Target: Colicin E3-like ribonuclease domain-containing protein, from bacteria.

Target sequence: MAGKPIPHPSILDEFEKLGARDGVQRWRSHGGKRLYEWDALHGEVEVYDRRGNHLGALDPHTGDLIKTARKGRRIDV

Starting binder: QKVSEEELKRIYESLVRIGNSDLAEVHVRRLMRETGMSREEAIGIFIYAMNKFATPEERGKILEIIIELLQ

In silico complex, binder last:
């Protein structure tokens, strides 16, 4: 298996699905201020601001913050 | 107590660090589902967390989230 599957249910069920970018599934919050990606390696939800800057990682089941922002980590928006 | 201090702090940190009203709604719905508390009680958890943990700068952000949840 190439990585951990997205759990169902998960917090991602609440967000707008945008589809894959470079093989990584992406979602957007209502209002567009947050982007979320599934991190199949760690089984975590990575969160970015609307400019693509990393803000941290969330537990896919609870939405709890499990990792803080990693400096320099970005995605294309 | 339906929510431990540790869980309360984790919820608070998610909201203050990276959250918005969308993530707050996720926590509200999860709390209601898992504990049976009302929506009002769940929002009260955020008010309690704000009073317990927030700096002056963080208070404004949390208040904005709470106002949005009440609409």
């Amino acid at each position: 298996m190439a990585g951990k599957p997205i759990p169902h249910p998960s917090i991602l069920d609440e967000f707008e699905k945008l589809g894959a970018r470079d093989g990584v599934q992406r979602w957007r919050s209502h209002g567009g201020k947050r982007l979320y990606e599934w991190d199949a390696l760690h089984g975590e939800v990575e969160v970015y601001d609307r400019r693509g800057n990393h803000l941290g990682a969330l537990d896919p089941h609870t939405g709890d913050l499990i990792k803080t922002a990693r400096k320099g980590r970005r995605i294309d928006v | 107590q339906k929510v431990s201090e540790e869980e309360l702090k984790r919820i608070y940190e998610s909201l203050v660090r990276i959250g918005n009203s969308d993530l707050a709604e996720v926590h509200v719905r999860r709390l209601m589902r898992e504990t049976g508390m009302s929506r009002e009680e769940a929002i009260g958890i955020f008010i309690y967390a704000m009073n317990k943990f927030a700096t002056p700068e963080e208070r404004g952000k949390i208040l904005e989230i709470i106002i949005e949840l009440l609409q």

All structures and outcomes here are model predictions, and none has been tested in the lab.

## Round 1: L23M

Problem: Binder Leu23, in helix 2, rests against target Leu58. Can methionine take its place?

Solution: Predicted affinity is much lower, and the model cannot place the binder reliably. Both residues are hydrophobic, so leucine's branched shape probably matters. The starting design remains the current lead.

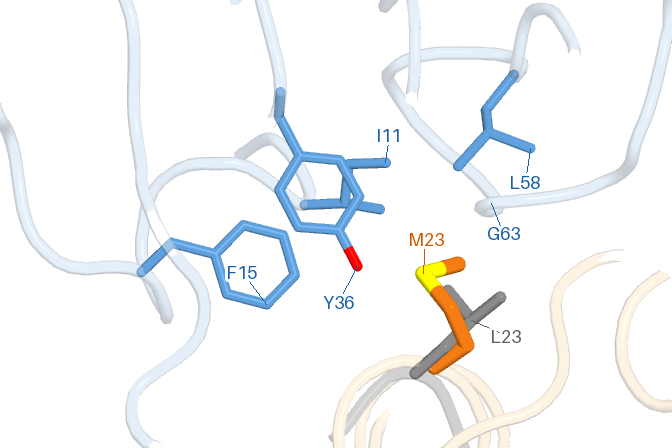
L23M near target Ile11, Phe15 and Leu58, with the old side chain gray, the new one orange and target residues blue. Only one of the repeated predictions is pictured each time, with dashes for its possible hydrogen bonds; the description keeps to bonds found in a majority of the models.

## Round 2: N20D

Problem: Binder Asn20, in the loop after helix 1, grazes target Ser29, Arg34 and Tyr36. What does a negative charge do here?

Solution: The edit is predicted to be beneficial and is carried forward. Asp20 makes only light contact with target Ser29, Lys33 and Arg34, but the latter two are positive, so charge attraction is a plausible reason.

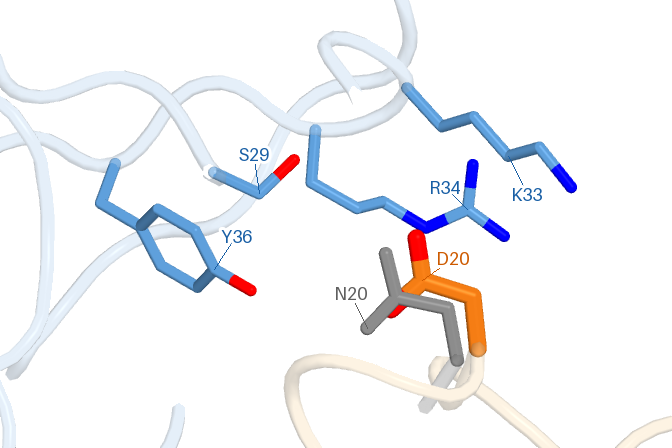
N20D with target Ser29, Lys33, Arg34 and Tyr36.

## Round 3: I18Q + D22G

Problem: Binder Ile18, in helix 1, packs against target Val47, Leu55, Gly56, Leu58 and Leu65. Binder Asp22, in helix 2, hydrogen-bonds to the backbone of target His30 and Gly31. What if they become glutamine and glycine?

Solution: The calculation strongly disfavors the pair and finds no dependable binding arrangement. Glutamine brings a polar group to a greasy patch, while glycine removes a bonding side chain and may loosen the helix. Either could be responsible.

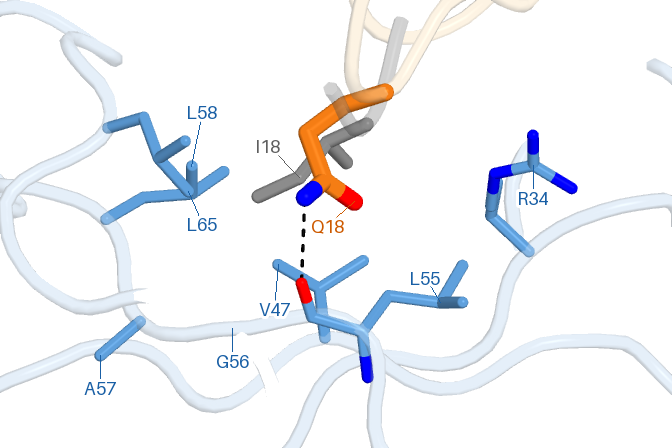
I18Q with target residues including Val47, Leu55, Leu58 and Leu65.

## Round 4: H27I

Problem: Binder His27, in helix 2, hydrogen-bonds to the backbone of target Thr62 and Gly63. How does a nonpolar isoleucine compare?

Solution: Predicted affinity is much higher, and H27I joins the current lead. Ile27 only brushes those residues, but hydrogen bonds appear elsewhere: binder Ser14 to the target's Leu65 backbone, binder Gly19 to target Lys33, and binder Asp20 to target Ser29. Removing the ring may let the binder settle more snugly.

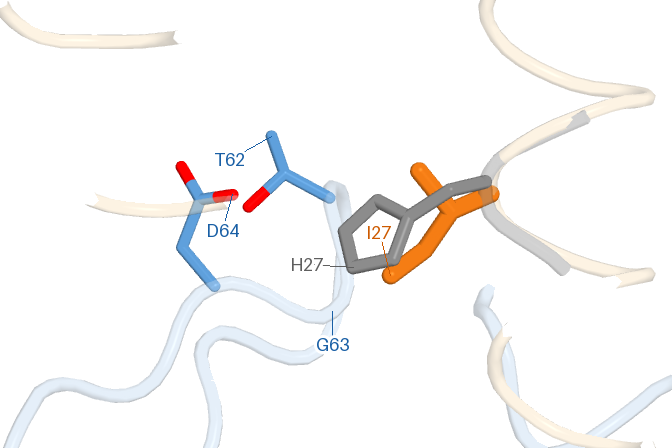
H27I with target Thr62, Gly63 and Asp64.

## Round 5: S14R

Problem: Binder Ser14, in helix 1, hydrogen-bonds to the backbone of target Gly63 and Leu65. What happens with arginine, given the target's acidic Asp64 nearby?

Solution: The edit is expected to hurt badly, and the binder's placement becomes uncertain. Serine sits close against the target backbone, probably leaving too little room for a long side chain.

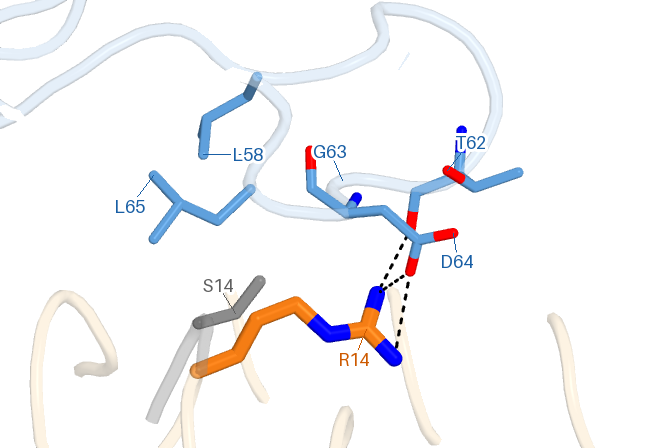
S14R with target Leu58 and the loop from Thr62 to Leu65.

## Round 6: D20K

Problem: Binder Asp20 now hydrogen-bonds to target Ser29 and Tyr36 and lies against target Arg34. What if its charge is reversed?

Solution: The calculation strongly disfavors lysine and yields no trustworthy complex. Lysine cannot accept hydrogen bonds through its charged tip and is likely repelled by target Lys33 and Arg34. That fits the earlier preference for aspartate over neutral asparagine.

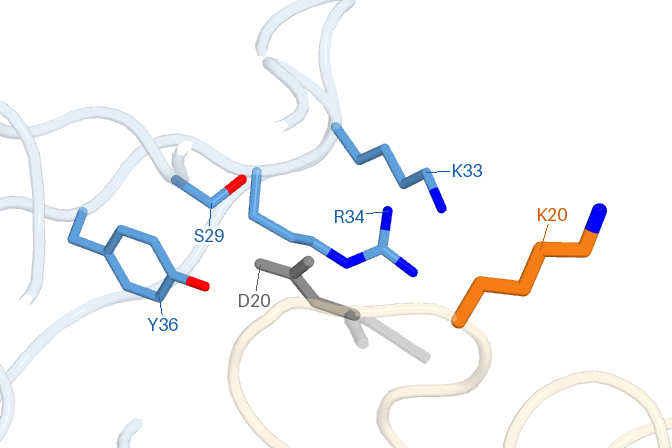
D20K with target Ser29, Lys33, Arg34 and Tyr36.

## Round 7: E7K

Problem: Binder Glu7, in helix 1, sits near target Asp64, and both are negative. Does lysine change the prediction?

Solution: The edit is predicted to be neutral and is not kept. Lys7 forms a salt bridge with target Asp64, while binder Arg30 shifts from target Thr62 to target Ser10. These changes may cancel, or the salt bridge may simply be worth little.

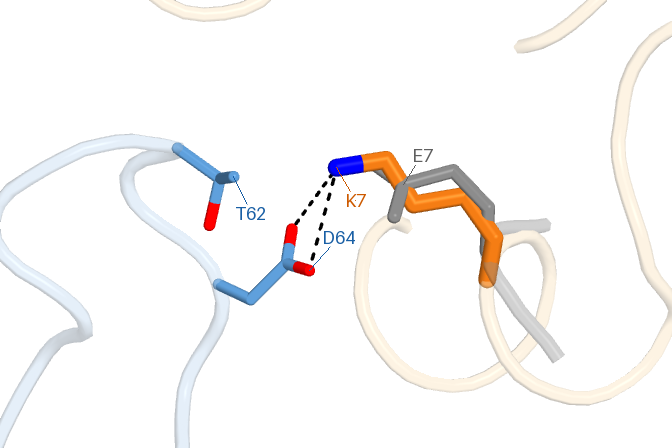
E7K with target Thr62 and Asp64.

## Round 8: R17K + R30L

Problem: Binder Arg17, in helix 1, leans on target Leu65. Binder Arg30, in helix 2, packs against target Thr62 and hydrogen-bonds to its backbone. How do lysine and leucine fare in their places?

Solution: Together they are predicted to be deleterious. Lys17 barely reaches target Leu65, and Leu30 touches target Thr62 without the hydrogen bond. The bonds gained in round 4 also vanish. Arginine's reach may matter at either site, but the two effects cannot be separated.

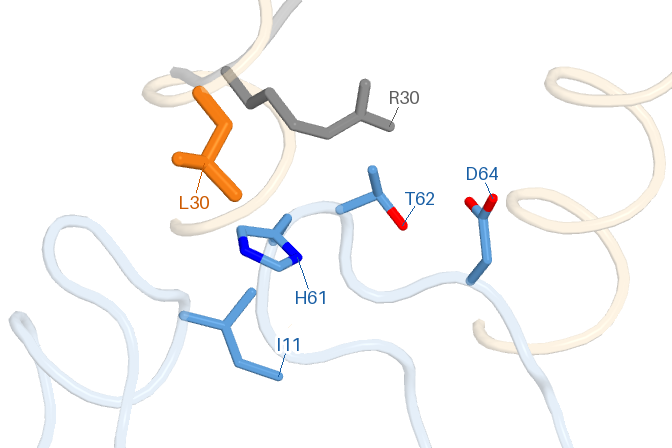
R30L with target Ile11, His61, Thr62 and Asp64.

## Round 9: S14H

Problem: Can histidine stand in for binder Ser14 and its hydrogen bonds to the backbone of target Gly63 and Leu65?

Solution: Predicted affinity falls sharply. His14 still bonds to target Gly63 and packs against Asp64, but the Leu65 bond is gone. The ring is probably too bulky to sit as serine does.

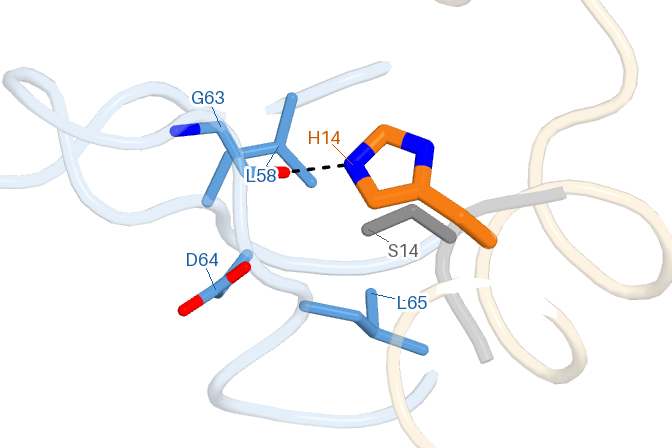
S14H with target Leu58, Gly63, Asp64 and Leu65.

## Round 10: E5D + E25D

Problem: Binder Glu5 in helix 1 and Glu25 in helix 2 have no lasting contact with the target. Does shortening both to aspartate matter?

Solution: The calculation favors the pair, and both edits enter the current lead. Neither aspartate makes steady contact either, so the interface does not explain the gain, and neither edit can be credited alone.

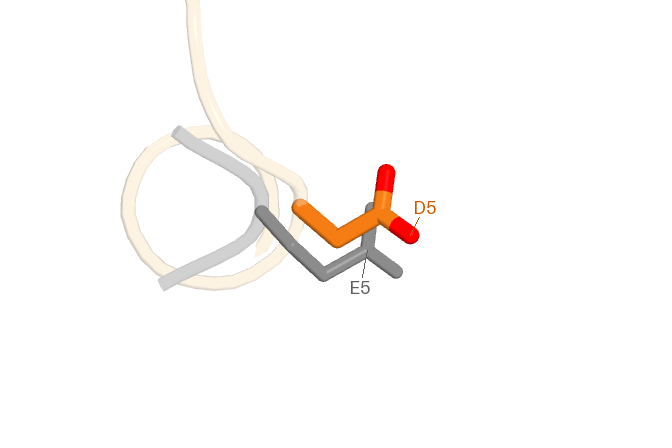
E5D, with no target residue close enough to be drawn.

## Round 11: S14T

Problem: Binder Ser14 bonds to the backbone of target Gly63 and Leu65. What about threonine, which keeps the hydroxyl and adds a methyl?

Solution: The edit is expected to hurt, though less than arginine or histidine. Thr14 retains the bond to target Leu65 and loses the one to Gly63. Even a methyl may crowd the hydroxyl out of position.

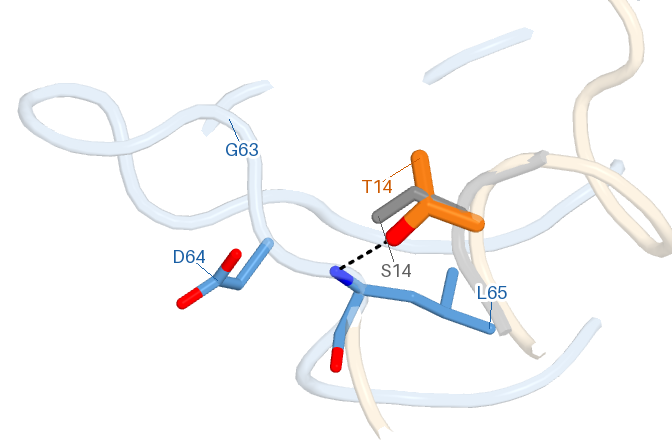
S14T with target Gly63, Asp64 and Leu65.

## Round 12: R30Y

Problem: Binder Arg30 packs against target Thr62, bonds to its backbone and now forms a salt bridge with target Asp64. Can tyrosine fill this role?

Solution: It is predicted to be strongly deleterious. Tyr30 keeps only the packing, and binder Ile18 loses touch with target Leu55 and Leu65. Arginine's charged, hydrogen-bonding tip likely helps anchor this loop, consistent with round 8.

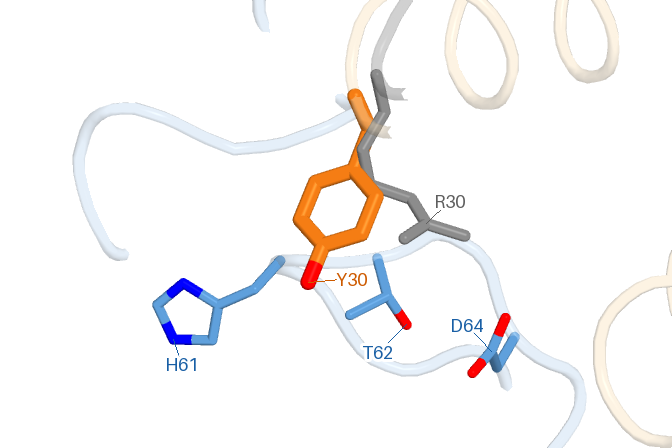
R30Y with target His61, Thr62 and Asp64.

## Round 13: I18W

Problem: Binder Ile18 nestles among target Val47, Leu55, Leu58 and Leu65. How does a larger hydrophobic residue do?

Solution: Tryptophan is heavily disfavored by the calculation, with no reliable docked structure. The patch suits nonpolar chemistry but probably cannot accommodate a rigid double ring.

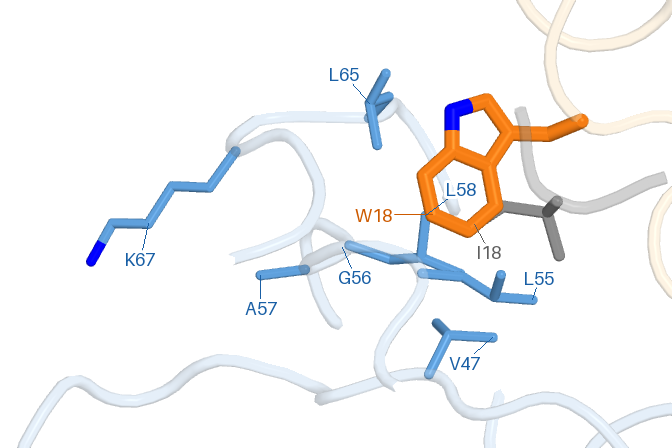
I18W with target residues including Val47, Leu55, Leu58 and Leu65.

## Round 14: I27V

Problem: Binder Ile27 lightly touches target Thr62 and Gly63. What if it is trimmed to valine?

Solution: Predicted affinity is about the same, and Ile27 stays. Val27 just grazes target Thr62, suggesting that either compact nonpolar residue will do. Binder Ser14 and Ile18 lose their contacts with target Leu65, so such losses alone need not worsen a prediction.

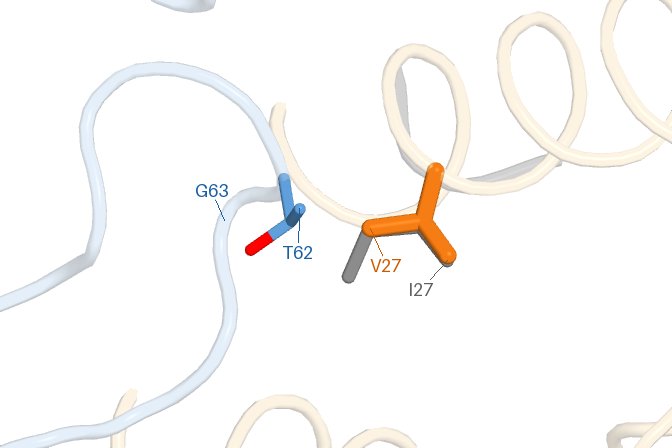
I27V with target Thr62 and Gly63.

## Round 15: S14Y

Problem: Tyrosine carries its hydroxyl on a ring. Can it replace binder Ser14 against the backbone of target Gly63 and Leu65?

Solution: The edit is expected to hurt severely, and the model settles on no convincing placement. Every larger residue tried here is disfavored, which points to limited space.

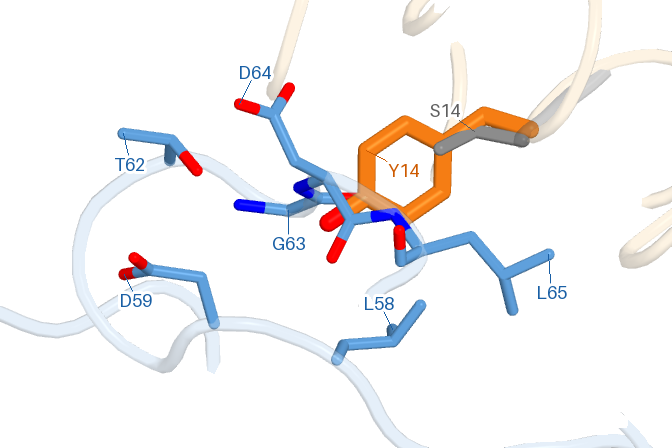
S14Y laid onto the earlier design's pose, with target residues including Leu58, Gly63, Asp64 and Leu65.

## Round 16: G19N

Problem: Binder Gly19, in the loop after helix 1, hydrogen-bonds through its backbone to target Lys33. What does adding an asparagine side chain do?

Solution: The effect is predicted to be neutral, so Gly19 remains. Asn19 preserves the backbone bond and adds a side-chain bond to target Lys33, which may do little more than replace bonds to water.

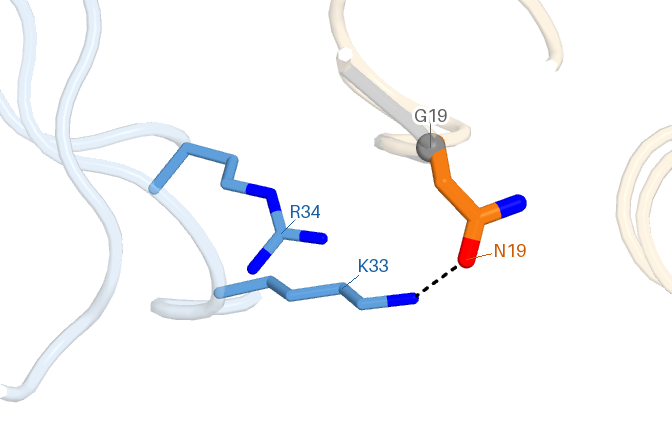
G19N with target Lys33 and Arg34.

## Round 17: V26T

Problem: Binder Val26, in helix 2, packs against target Ile11, Glu14 and Phe15. Can threonine, similar in shape but polar, substitute?

Solution: Predicted affinity is far lower. Of those partners, Thr26 keeps only target Ile11. A hydroxyl is probably costly to shield from water against this largely hydrophobic surface.

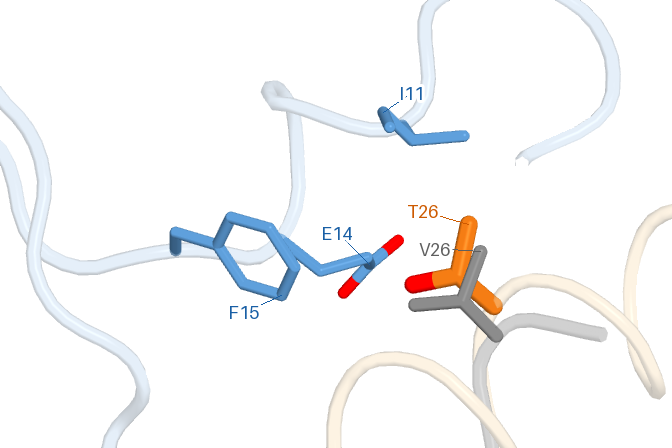
V26T with target Ile11, Glu14 and Phe15.

## Round 18: D22L

Problem: Binder Asp22 lies against target Ser29 and His30 and bonds to the backbone of His30 and Gly31. How does leucine compare?

Solution: The calculation strongly disfavors it, and the current lead is unchanged. Leu22 gains packing against target Phe15 but cannot make aspartate's hydrogen bonds, and binder Ser14 loses its bonds too. The target loop appears to need a polar partner.

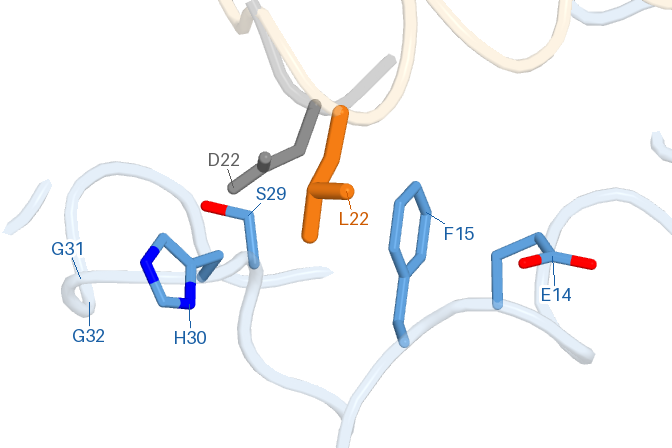
D22L with target residues including Phe15, Ser29, His30 and Gly31.

## The final design

The best design comes from round 10 and carries E5D + N20D + E25D + H27I. The calculation favors it strongly over the start and models its interface with confidence.

Final binder: QKVSDEELKRIYESLVRIGDSDLADVIVRRLMRETGMSREEAIGIFIYAMNKFATPEERGKILEIIIELLQ

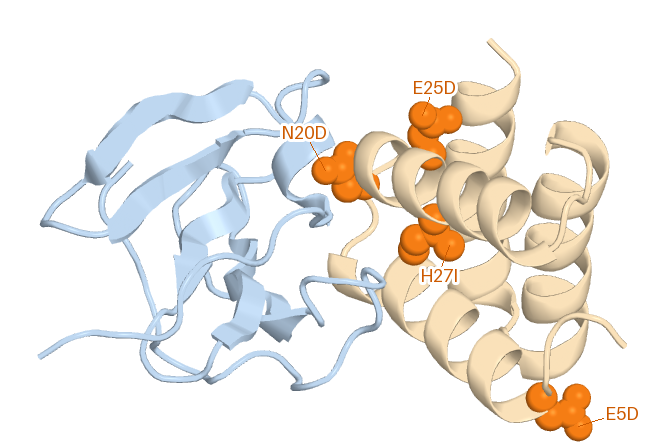
The final complex, with the target pale blue, the binder pale orange and side chains that differ from the start as orange spheres.

## What the target wants

The predictions favor closely fitted hydrophobic residues on the binder: Ile18 against target Val47, Leu55, Leu58 and Leu65; Leu23 against target Phe15 and Leu58; and Val26 against target Ile11, Glu14 and Phe15. They disfavor tryptophan at 18, methionine at 23 and threonine at 26.

Against the target's loops, they favor specific polar partners. Binder Ser14 bonds to the backbone of target Gly63 and Leu65, and Asp22 to that of target His30 and Gly31. Binder Asp20 suits the positive surroundings of target Lys33 and Arg34, while Arg30 engages target Thr62 and Asp64. Binder position 27 does better with isoleucine or valine than with histidine.

The calculations argue against enlarging binder Ser14, placing a positive charge at 20, or trading the hydrogen bonds at 22 and 30 for packing alone. Extra polar contacts at binder positions 7 and 19 bring no clear predicted gain.